# Antibody Fv variants against NusA

The target is the probable transcription termination protein NusA from Halococcus morrhuae.

Target sequence: MRVTLSDTALRHIALFEDVTGASAVDCLVDDDRVCFLVATGEMSDAIGPDGTTVEQVEERLDKRVSLVENADTAELFVANALAPAVVHNVTISENASTVAYAEVDRADTGVAIGRDGETIETARRLAERQFDIDDIELA

Starting Fv: VH: EVQLVQSGAEVKKPGSSVKVSCKASGYTFSRYNIGWVRQAPGQGLEWMGYIFPILGDTQYAQKFQGRVTITADESTTTAYMELSGLTSDDTAVYYCAREEYGSGFDYWGQGTTVTVSS VL: EIVLTQSPDFQSVTPKEKVTITCRASQRIGSYLHWYQQKPDQPPKLLIKYANYSISGVPSRFSGSGSGTDFTLTINGLEAEDAGTYYCQQGYETPYTFGPGTKVDIK

Folding the sequences together gives this model.
């Protein structure tokens, strides 16, 4: 694993994996929420029927939980991090800084930003940790 | 088969130190924390600290901070707990136990009795 | 530091009856609560992790429930071999802490 995980993140990952059977490759821990970066192909195990498995994780952690599916390329990763917003294209620009330009469906700009900007900020944090992307811009 | 085998009983004078070993087998030593828990006669269980062997990271209960040192040797798959400045209040059975980041202690050593008396 | 309390301190129970032990945490710990059984002169044995996950090899008469601050261990149909002391332990944050124990004897 190429990112550094805190003891708290490791404890949350251990519980997540025991409850869901899915693997987490990263975990962002805030005071009232946790985001798991779920191994590729394991989102349905993590979510469970009608979301019941991820709800169980929320109850057991006593925190809100969000899930992002991991990806092997930066472009797919950024698109996954902005889900459920429809992302038509992602372009990575590597000039003075590395910026991902995500072409999001107009109807989904608010979804991509999320409540109080939580979705876009989570996406930025994960993209920086996993791919050294300095920013995500919605186009 | 997971096993944790501890060193034998010790009788110590006040002010001295004790070092207890915990030899692990039957699993990948570096993947799990080794914690140390003690139990005074007729009393409950008291967590002292743990080590994560790969990184050598330790955490100690504040009560023992400065007196306890937990180490691990991956080549021998052995963890050690050294407690210094012993008093009669340190008379207890000392256990090592395996855990995975807050998931509970699933395997325990047999215990090492340390008696501190003048 | 998270303080755990247990109730009752002691129970003497007729075989085949139900045992209920409670554990209360001084703050919310989600489901990070584990239960152990300890028999005289033996190390503790993990029975239940994460409030209600049974450990392989533990008889089905042992079950756990609760979340947040209030947790219960139930032995549904006590057997003679179940006599011993039961401890709860929180794994939510270091320092990990144990409850004071509940001694269960056979009547």
């Amino acid at each position: 694993m190429r990112v550094t995980l805190s003891d708290t993140a490791l404890r949350h990952i251990a519980l997540f994996e025991d409850v869901t059977g899915a693997s987490a490759v990263d975990c962002l821990v805030d005071d009232d929420r946790v985001c798991f970066l779920v191994a590729t192909g394991e989102m349905s195990d993590a979510i469970g029927p009608d979301g019941t498995t991820v709800e169980q994780v929320e109850e057991r952690l006593d925190k809100r939980v969000s899930l992002v599916e991991n990806a092997d390329t930066a472009e797919l990763f950024v698109a996954n991090a902005l889900a459920p917003a429809v992302v038509h294209n992602v372009t990575i620009s590597e000039n003075a800084s590395t910026v991902a330009y995500a072409e999001v469906d107009r109807a989904d700009t608010g979804v991509a930003i999320g409540r109080d900007g939580e979705t876009i900020e989570t996406a930025r944090r994960l993209a920086e940790r996993q791919f050294d992307i300095d920013d995500i811009e919605l186009a | 088969e997971v096993q944790l085998v501890q060193s034998g009983a010790e009788v110590k004078k006040p002010g001295s130190s004790v070092k207890v070993s915990c030899k692990a087998s039957g699993y990948t030593f570096s993947r799990y924390n080794i914690g140390w828990v003690r139990q005074a006669p007729g009393q409950g269980l008291e967590w002292m600290g743990y080590i994560f062997p790969i990184l050598g990271d330790t955490q100690y209960a504040q009560k023992f901070q400065g007196r306890v040192t937990i180490t691990a040797d991956e080549s021998t798959t052995t963890a050690y707990m050294e407690l210094s400045g012993l008093t009669s209040d340190d008379t207890a059975v000392y256990y090592c136990a395996r855990e995975e980041y807050g998931s509970g202690f699933d395997y325990w050593g047999q215990g090492t009795t340390v008696t501190v008396s003048s | 530091e998270i303080v755990l309390t247990q109730s009752p301190d002691f129970q003497s129970v007729t075989p085949k009856e139900k045992v209920t032990i409670t554990c209360r945490a001084s703050q919310r710990i989600g489901s990070y609560l584990h239960w152990y059984q300890q028999k005289p002169d033996q190390p503790p044995k993990l029975l239940i992790k994460y409030a209600n996950y049974s450990i392989s090899g533990v008889p089905s008469r042992f079950s756990g429930s609760g979340s947040g601050t209030d947790f219960t261990l139930t032995i549904n149909g006590l057997e003679a071999e179940d006599a011993g002391t039961y401890y709860c332990q929180q794994g939510y944050e270091t320092p990990y802490t144990f409850g004071p124990g509940t001694k269960v004897d056979i009547k």

All structures here, and the outcomes judged from their interfaces, are computed rather than measured.

## CDR-L2 and CDR-H3

The first mutant is L:N52Q/L:Y53E (H: and L: mark the binder's heavy and light chains, each numbered sequentially; target residues have no prefix). In CDR-L2, L:N52 hydrogen-bonds to R60, while L:Y53 lies against D18, V19 and R60. The result is a large predicted loss relative to the start, and the complex cannot be modelled with confidence. A glutamate in place of the ring may be repelled by D18, although the longer side chain at L:52 could also be responsible.

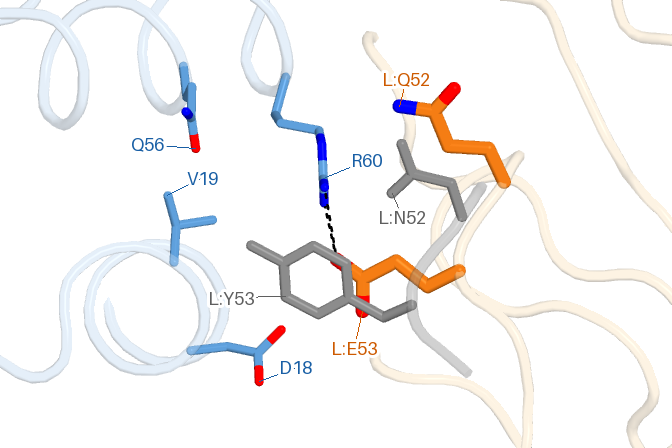
L:N52Q/L:Y53E near target residues D18, V19, Q56 and R60, with old side chains in gray, new ones in orange and target residues in blue. Throughout, dashed lines are the polar contacts of just the one model drawn; a bond that most other predictions lack is treated as absent in the text.

H:Y101D replaces a CDR-H3 tyrosine that rests on the helical residues L10 and R11. This mutant ranks far lower than the start, which remains the best design so far. No reliable binding geometry emerges. A short, charged aspartate probably cannot cover the leucine as the ring does, whatever attraction R11 might offer.

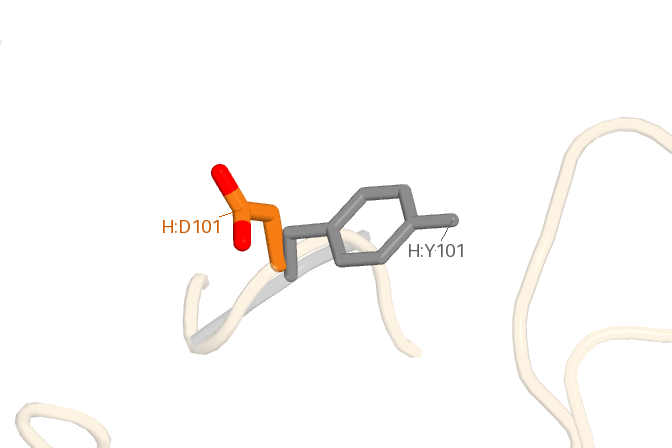
H:Y101D with the old binder laid onto the new pose and no target residue near enough to draw.

## CDR-H2 and CDR-L2

In H:D57R/L:N52D, the heavy-chain aspartate has no consistent target contact, and the light-chain asparagine hydrogen-bonds to R60. The pair brings a large predicted gain and becomes the best design so far. H:R57 forms a salt bridge with D7 and a hydrogen bond to the backbone of L5, L:D52 forms a salt bridge with R60, and H:Y101 gains contact with D7. Each substitution sets a charge opposite its complement, which plausibly explains the gain, but their shares cannot be separated.

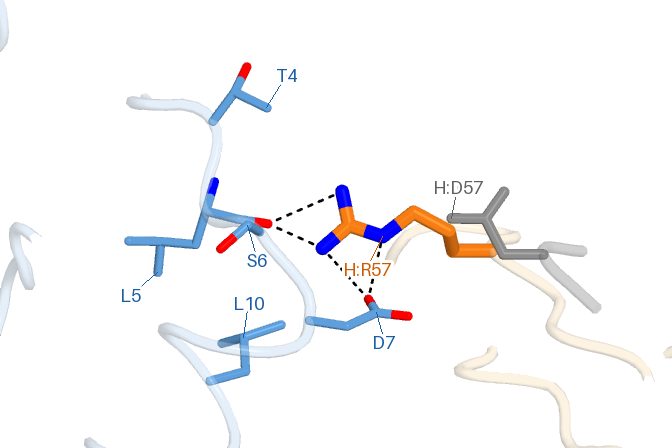
H:D57R with target residues T4, L5, S6, D7 and L10.

On this background, H:F52E puts an acid in place of a CDR-H2 phenylalanine that sits against L10. The substitution is expected to hurt. The glutamate lies close to the similarly charged D7, and its neighbours are disturbed: H:Y50 loses its hydrogen bond to D7, H:R57 its bond to the L5 backbone, and H:Y101 its contact with D7. Repulsion and the loss of nonpolar cover for L10 are the likely causes.

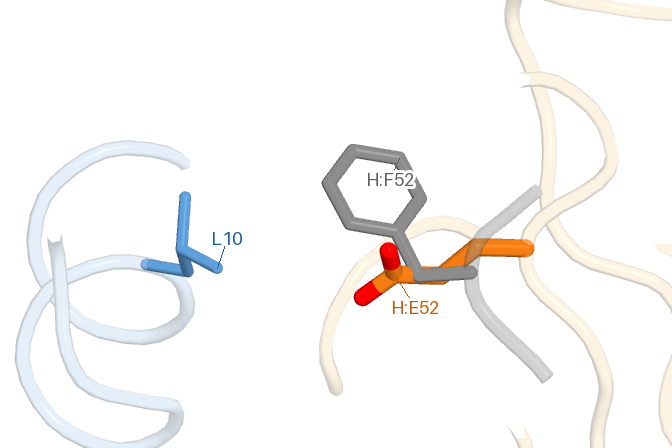
H:F52E beside target residue L10.

H:F52K gives the same L10-facing position a positive charge. It ranks far lower than the best design so far, with no dependable model of the complex. Although lysine could in principle pair with D7, both charges fare poorly here, suggesting that the site prefers a nonpolar side chain.

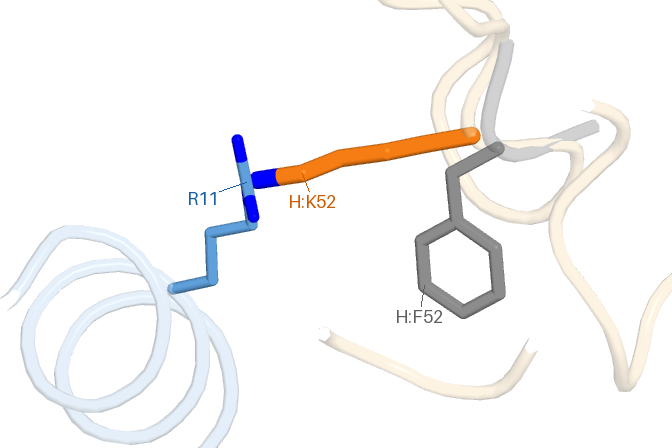
H:F52K near target residue R11, with the old binder laid onto the new pose.

L:D52E adds a methylene group to the aspartate that pairs with R60. A large predicted loss follows, and the placement of the Fv becomes uncertain. Because the charge is unchanged, geometry is the probable cause: the longer side chain may not present its carboxylate to R60 without displacing the loop.

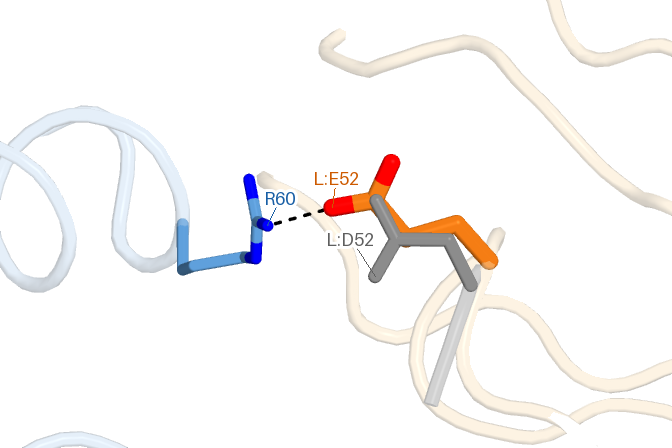
L:D52E beside target residue R60.

H:F52I exchanges the ring against L10 for a smaller, branched hydrocarbon. This mutant ranks higher and is carried forward. The isoleucine only grazes D7 and L10. Elsewhere, H:Y50 gains a hydrogen bond to R11 and L:Y32 gains one to the H12 backbone, while H:Y101 loses contact with D7 and H:E100 comes near the like charge of E17. The isoleucine's own contacts do not explain the gain; perhaps a compact nonpolar residue lets the surrounding loops settle better.

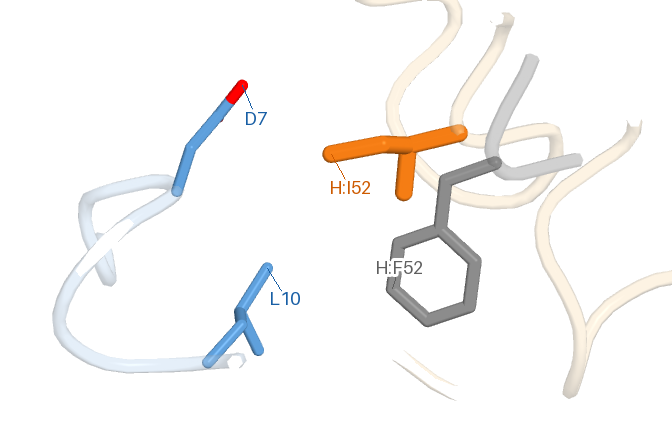
H:F52I with target residues D7 and L10.

## CDR-L3, CDR-L1 and the light-chain framework

L:K49N/L:G91W alters a framework lysine that forms a salt bridge with D18 and a CDR-L3 glycine in faint contact with R11. The combination is expected to hurt severely, and it yields no trustworthy bound structure. Asparagine cannot preserve the charge pair, and tryptophan may be too bulky for the space beside R11. Either could account for the result.

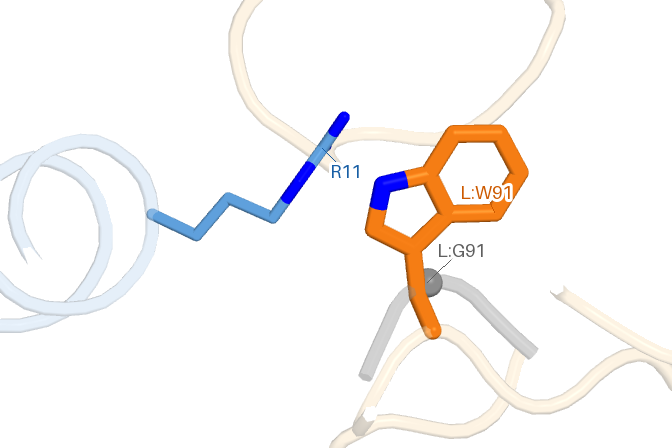
L:G91W beside target residue R11.

L:R28Y/L:G91K changes the same glycine along with the CDR-L1 arginine that pairs with D62. The predicted loss is large, and the model is too uncertain to assign new contacts. Tyrosine cannot form the salt bridge, while lysine would bring length and positive charge close to R11, so both substitutions are plausible causes.

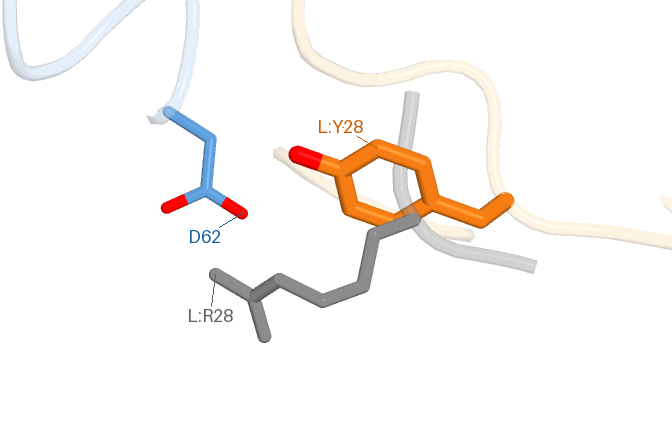
L:R28Y beside target residue D62.

L:S31Q/L:Y32L changes adjacent CDR-L1 residues. L:S31 lies against R60, and their backbones share a hydrogen bond. L:Y32 nestles among R11, H12, L15 and L61, hydrogen-bonding to the H12 side chain and to the backbones of R11 and H12. The mutant ranks far lower than the best design so far.

The glutamine keeps the serine's contacts, reaches E59 and adds a hydrogen bond to R60, but the leucine retains only L15. L:Y50 shifts onto R60, losing its contact with D18 and a hydrogen bond to the L15 backbone, and H:E100 no longer sits near E17. Loss of the tyrosine's network is the likeliest explanation, though this mutant does not isolate it.

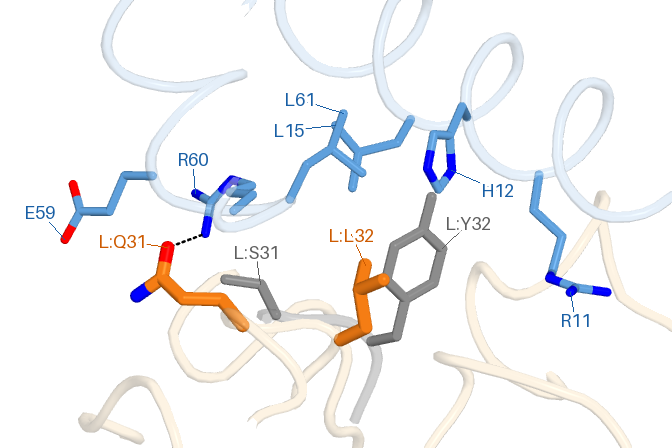
L:S31Q/L:Y32L with target residues R11, H12, L15, E59, R60 and L61.

## CDR-H3 and CDR-L3

H:E100Y/L:G91S replaces the glutamate near E17 and the glycine that brushes R11. Together the substitutions give a predicted gain, and both enter the best design so far. H:Y100 rests against A14, the L:S91 backbone hydrogen-bonds to R11, and H:Q59 packs against D7. In exchange, H:Y101 loses contact with R11, and L:Y32 and L:Y50 lose their bonds to the backbones of H12 and L15, respectively. Trading charge repulsion for nonpolar contact probably helps, and serine may be small enough to fit where tryptophan and lysine would not. Neither substitution is tested alone.

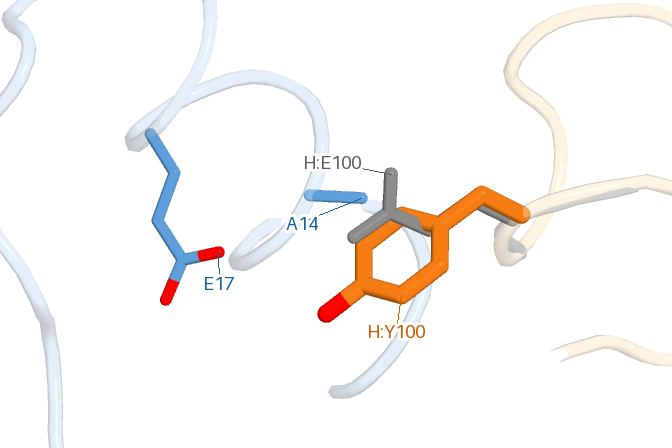
H:E100Y with target residues A14 and E17.

## The tyrosines of CDR-L1 and CDR-L2

L:R28N/L:Y32V replaces the arginine that lies against D62 in a salt bridge and the tyrosine that contacts R11, H12, L15 and L61. This mutant ranks lower. The asparagine stays against D62, now with a hydrogen bond, while the valine only skims L15 and R60. The backbone bond from L:Y92 to R11 and the packing of H:Q59 against D7 disappear, although H:Y101 regains R11. As with leucine, an aliphatic residue at L:32 seems unable to span the tyrosine's site, but the missing salt bridge may also contribute.

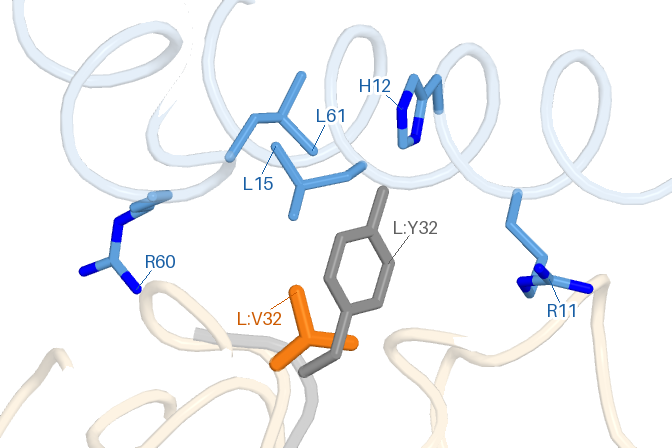
L:Y32V with target residues R11, H12, L15, R60 and L61.

In H:I52L/L:Y50D, the isoleucine being replaced lightly touches D7 and L10, while the tyrosine covers L15 and D18 and hydrogen-bonds to R60 through its backbone. The outcome is a predicted loss. The leucine makes only marginal contact with L10. The aspartate keeps the backbone bond but gives up the ring's packing and brings negative charge close to D18. L:Y32 no longer packs against R11, nor L:Y53 against D18, though H:Y101 returns to R11. Since the heavy-chain substitution is conservative, the aspartate is the more likely cause.

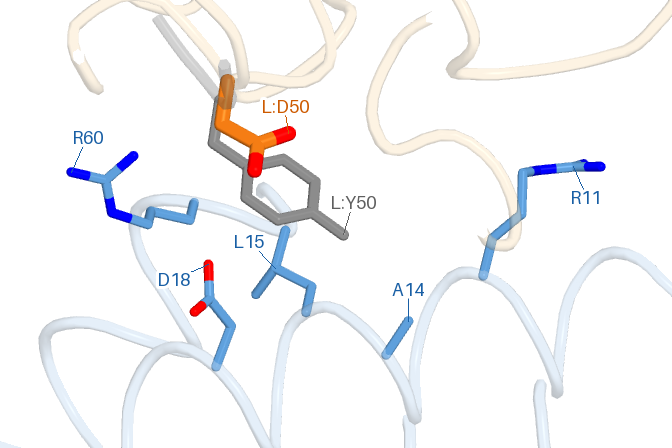
L:Y50D with target residues R11, A14, L15, D18 and R60.

L:Y53Q/L:T94Y removes a ring lying against D18 and R60 and introduces one in CDR-L3, where threonine scarcely reaches R11. The mutant ranks slightly lower and is not kept. L:Q53 hydrogen-bonds to D18, and L:Y94 lies against D7 and R11 with a hydrogen bond to the latter. Meanwhile, H:Y50 loses its bond to R11, H:Q59 its packing against D7, and L:Y32 its packing against R11. The new interactions appear to displace existing ones, which may explain the small net change.

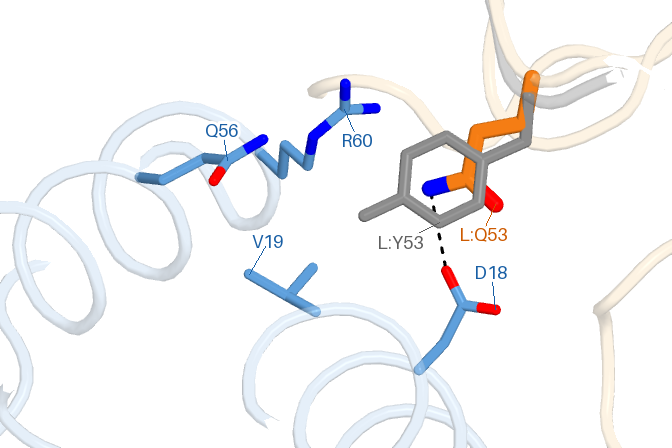
L:Y53Q with target residues D18, V19, Q56 and R60.

## The whole interface

The best design overall is H:F52I/H:D57R/H:E100Y/L:N52D/L:G91S. It ranks far higher than the start, and its interface is predicted with confidence.

Final Fv: VH: EVQLVQSGAEVKKPGSSVKVSCKASGYTFSRYNIGWVRQAPGQGLEWMGYIIPILGRTQYAQKFQGRVTITADESTTTAYMELSGLTSDDTAVYYCAREYYGSGFDYWGQGTTVTVSS VL: EIVLTQSPDFQSVTPKEKVTITCRASQRIGSYLHWYQQKPDQPPKLLIKYADYSISGVPSRFSGSGSGTDFTLTINGLEAEDAGTYYCQQSYETPYTFGPGTKVDIK

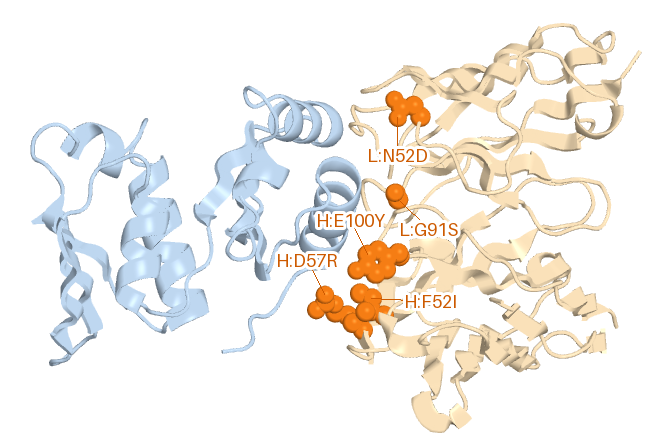
The whole final complex, with the target in pale blue, the binder in pale orange and side chains that differ from the start as orange spheres.

The predictions favor a binder that lays tyrosines along the target's helical surface. L:Y32 combines packing and hydrogen bonding in the site formed by R11, H12, L15 and L61. L:Y50 and L:Y53 cover L15, D18 and R60, while H:Y101 and H:Y100 cover L10 and A14. Around these rings, the favored charges complement the target: H:R57 opposite D7, L:K49 opposite D18, L:R28 opposite D62 and the short acid L:D52 opposite R60.

Polar contacts complete the modelled interface. H:Y50 and H:Q59 hydrogen-bond to D7, and the L:S31 backbone bonds to that of R60. R11 is held by H:Y50, the ring of L:Y96 and the backbones of L:S91 and L:Y92. A compact nonpolar residue is preferred at H:52, and a small one appears to suit L:91.

The predictions argue most directly against either charge at H:52, a longer acid at L:52 and aspartate at H:101. With less certainty, because the evidence comes from paired substitutions, they also disfavor acids facing E17 or D18, aliphatic replacements for L:Y32, large residues at L:91 and removal of the salt bridges to D18 and D62.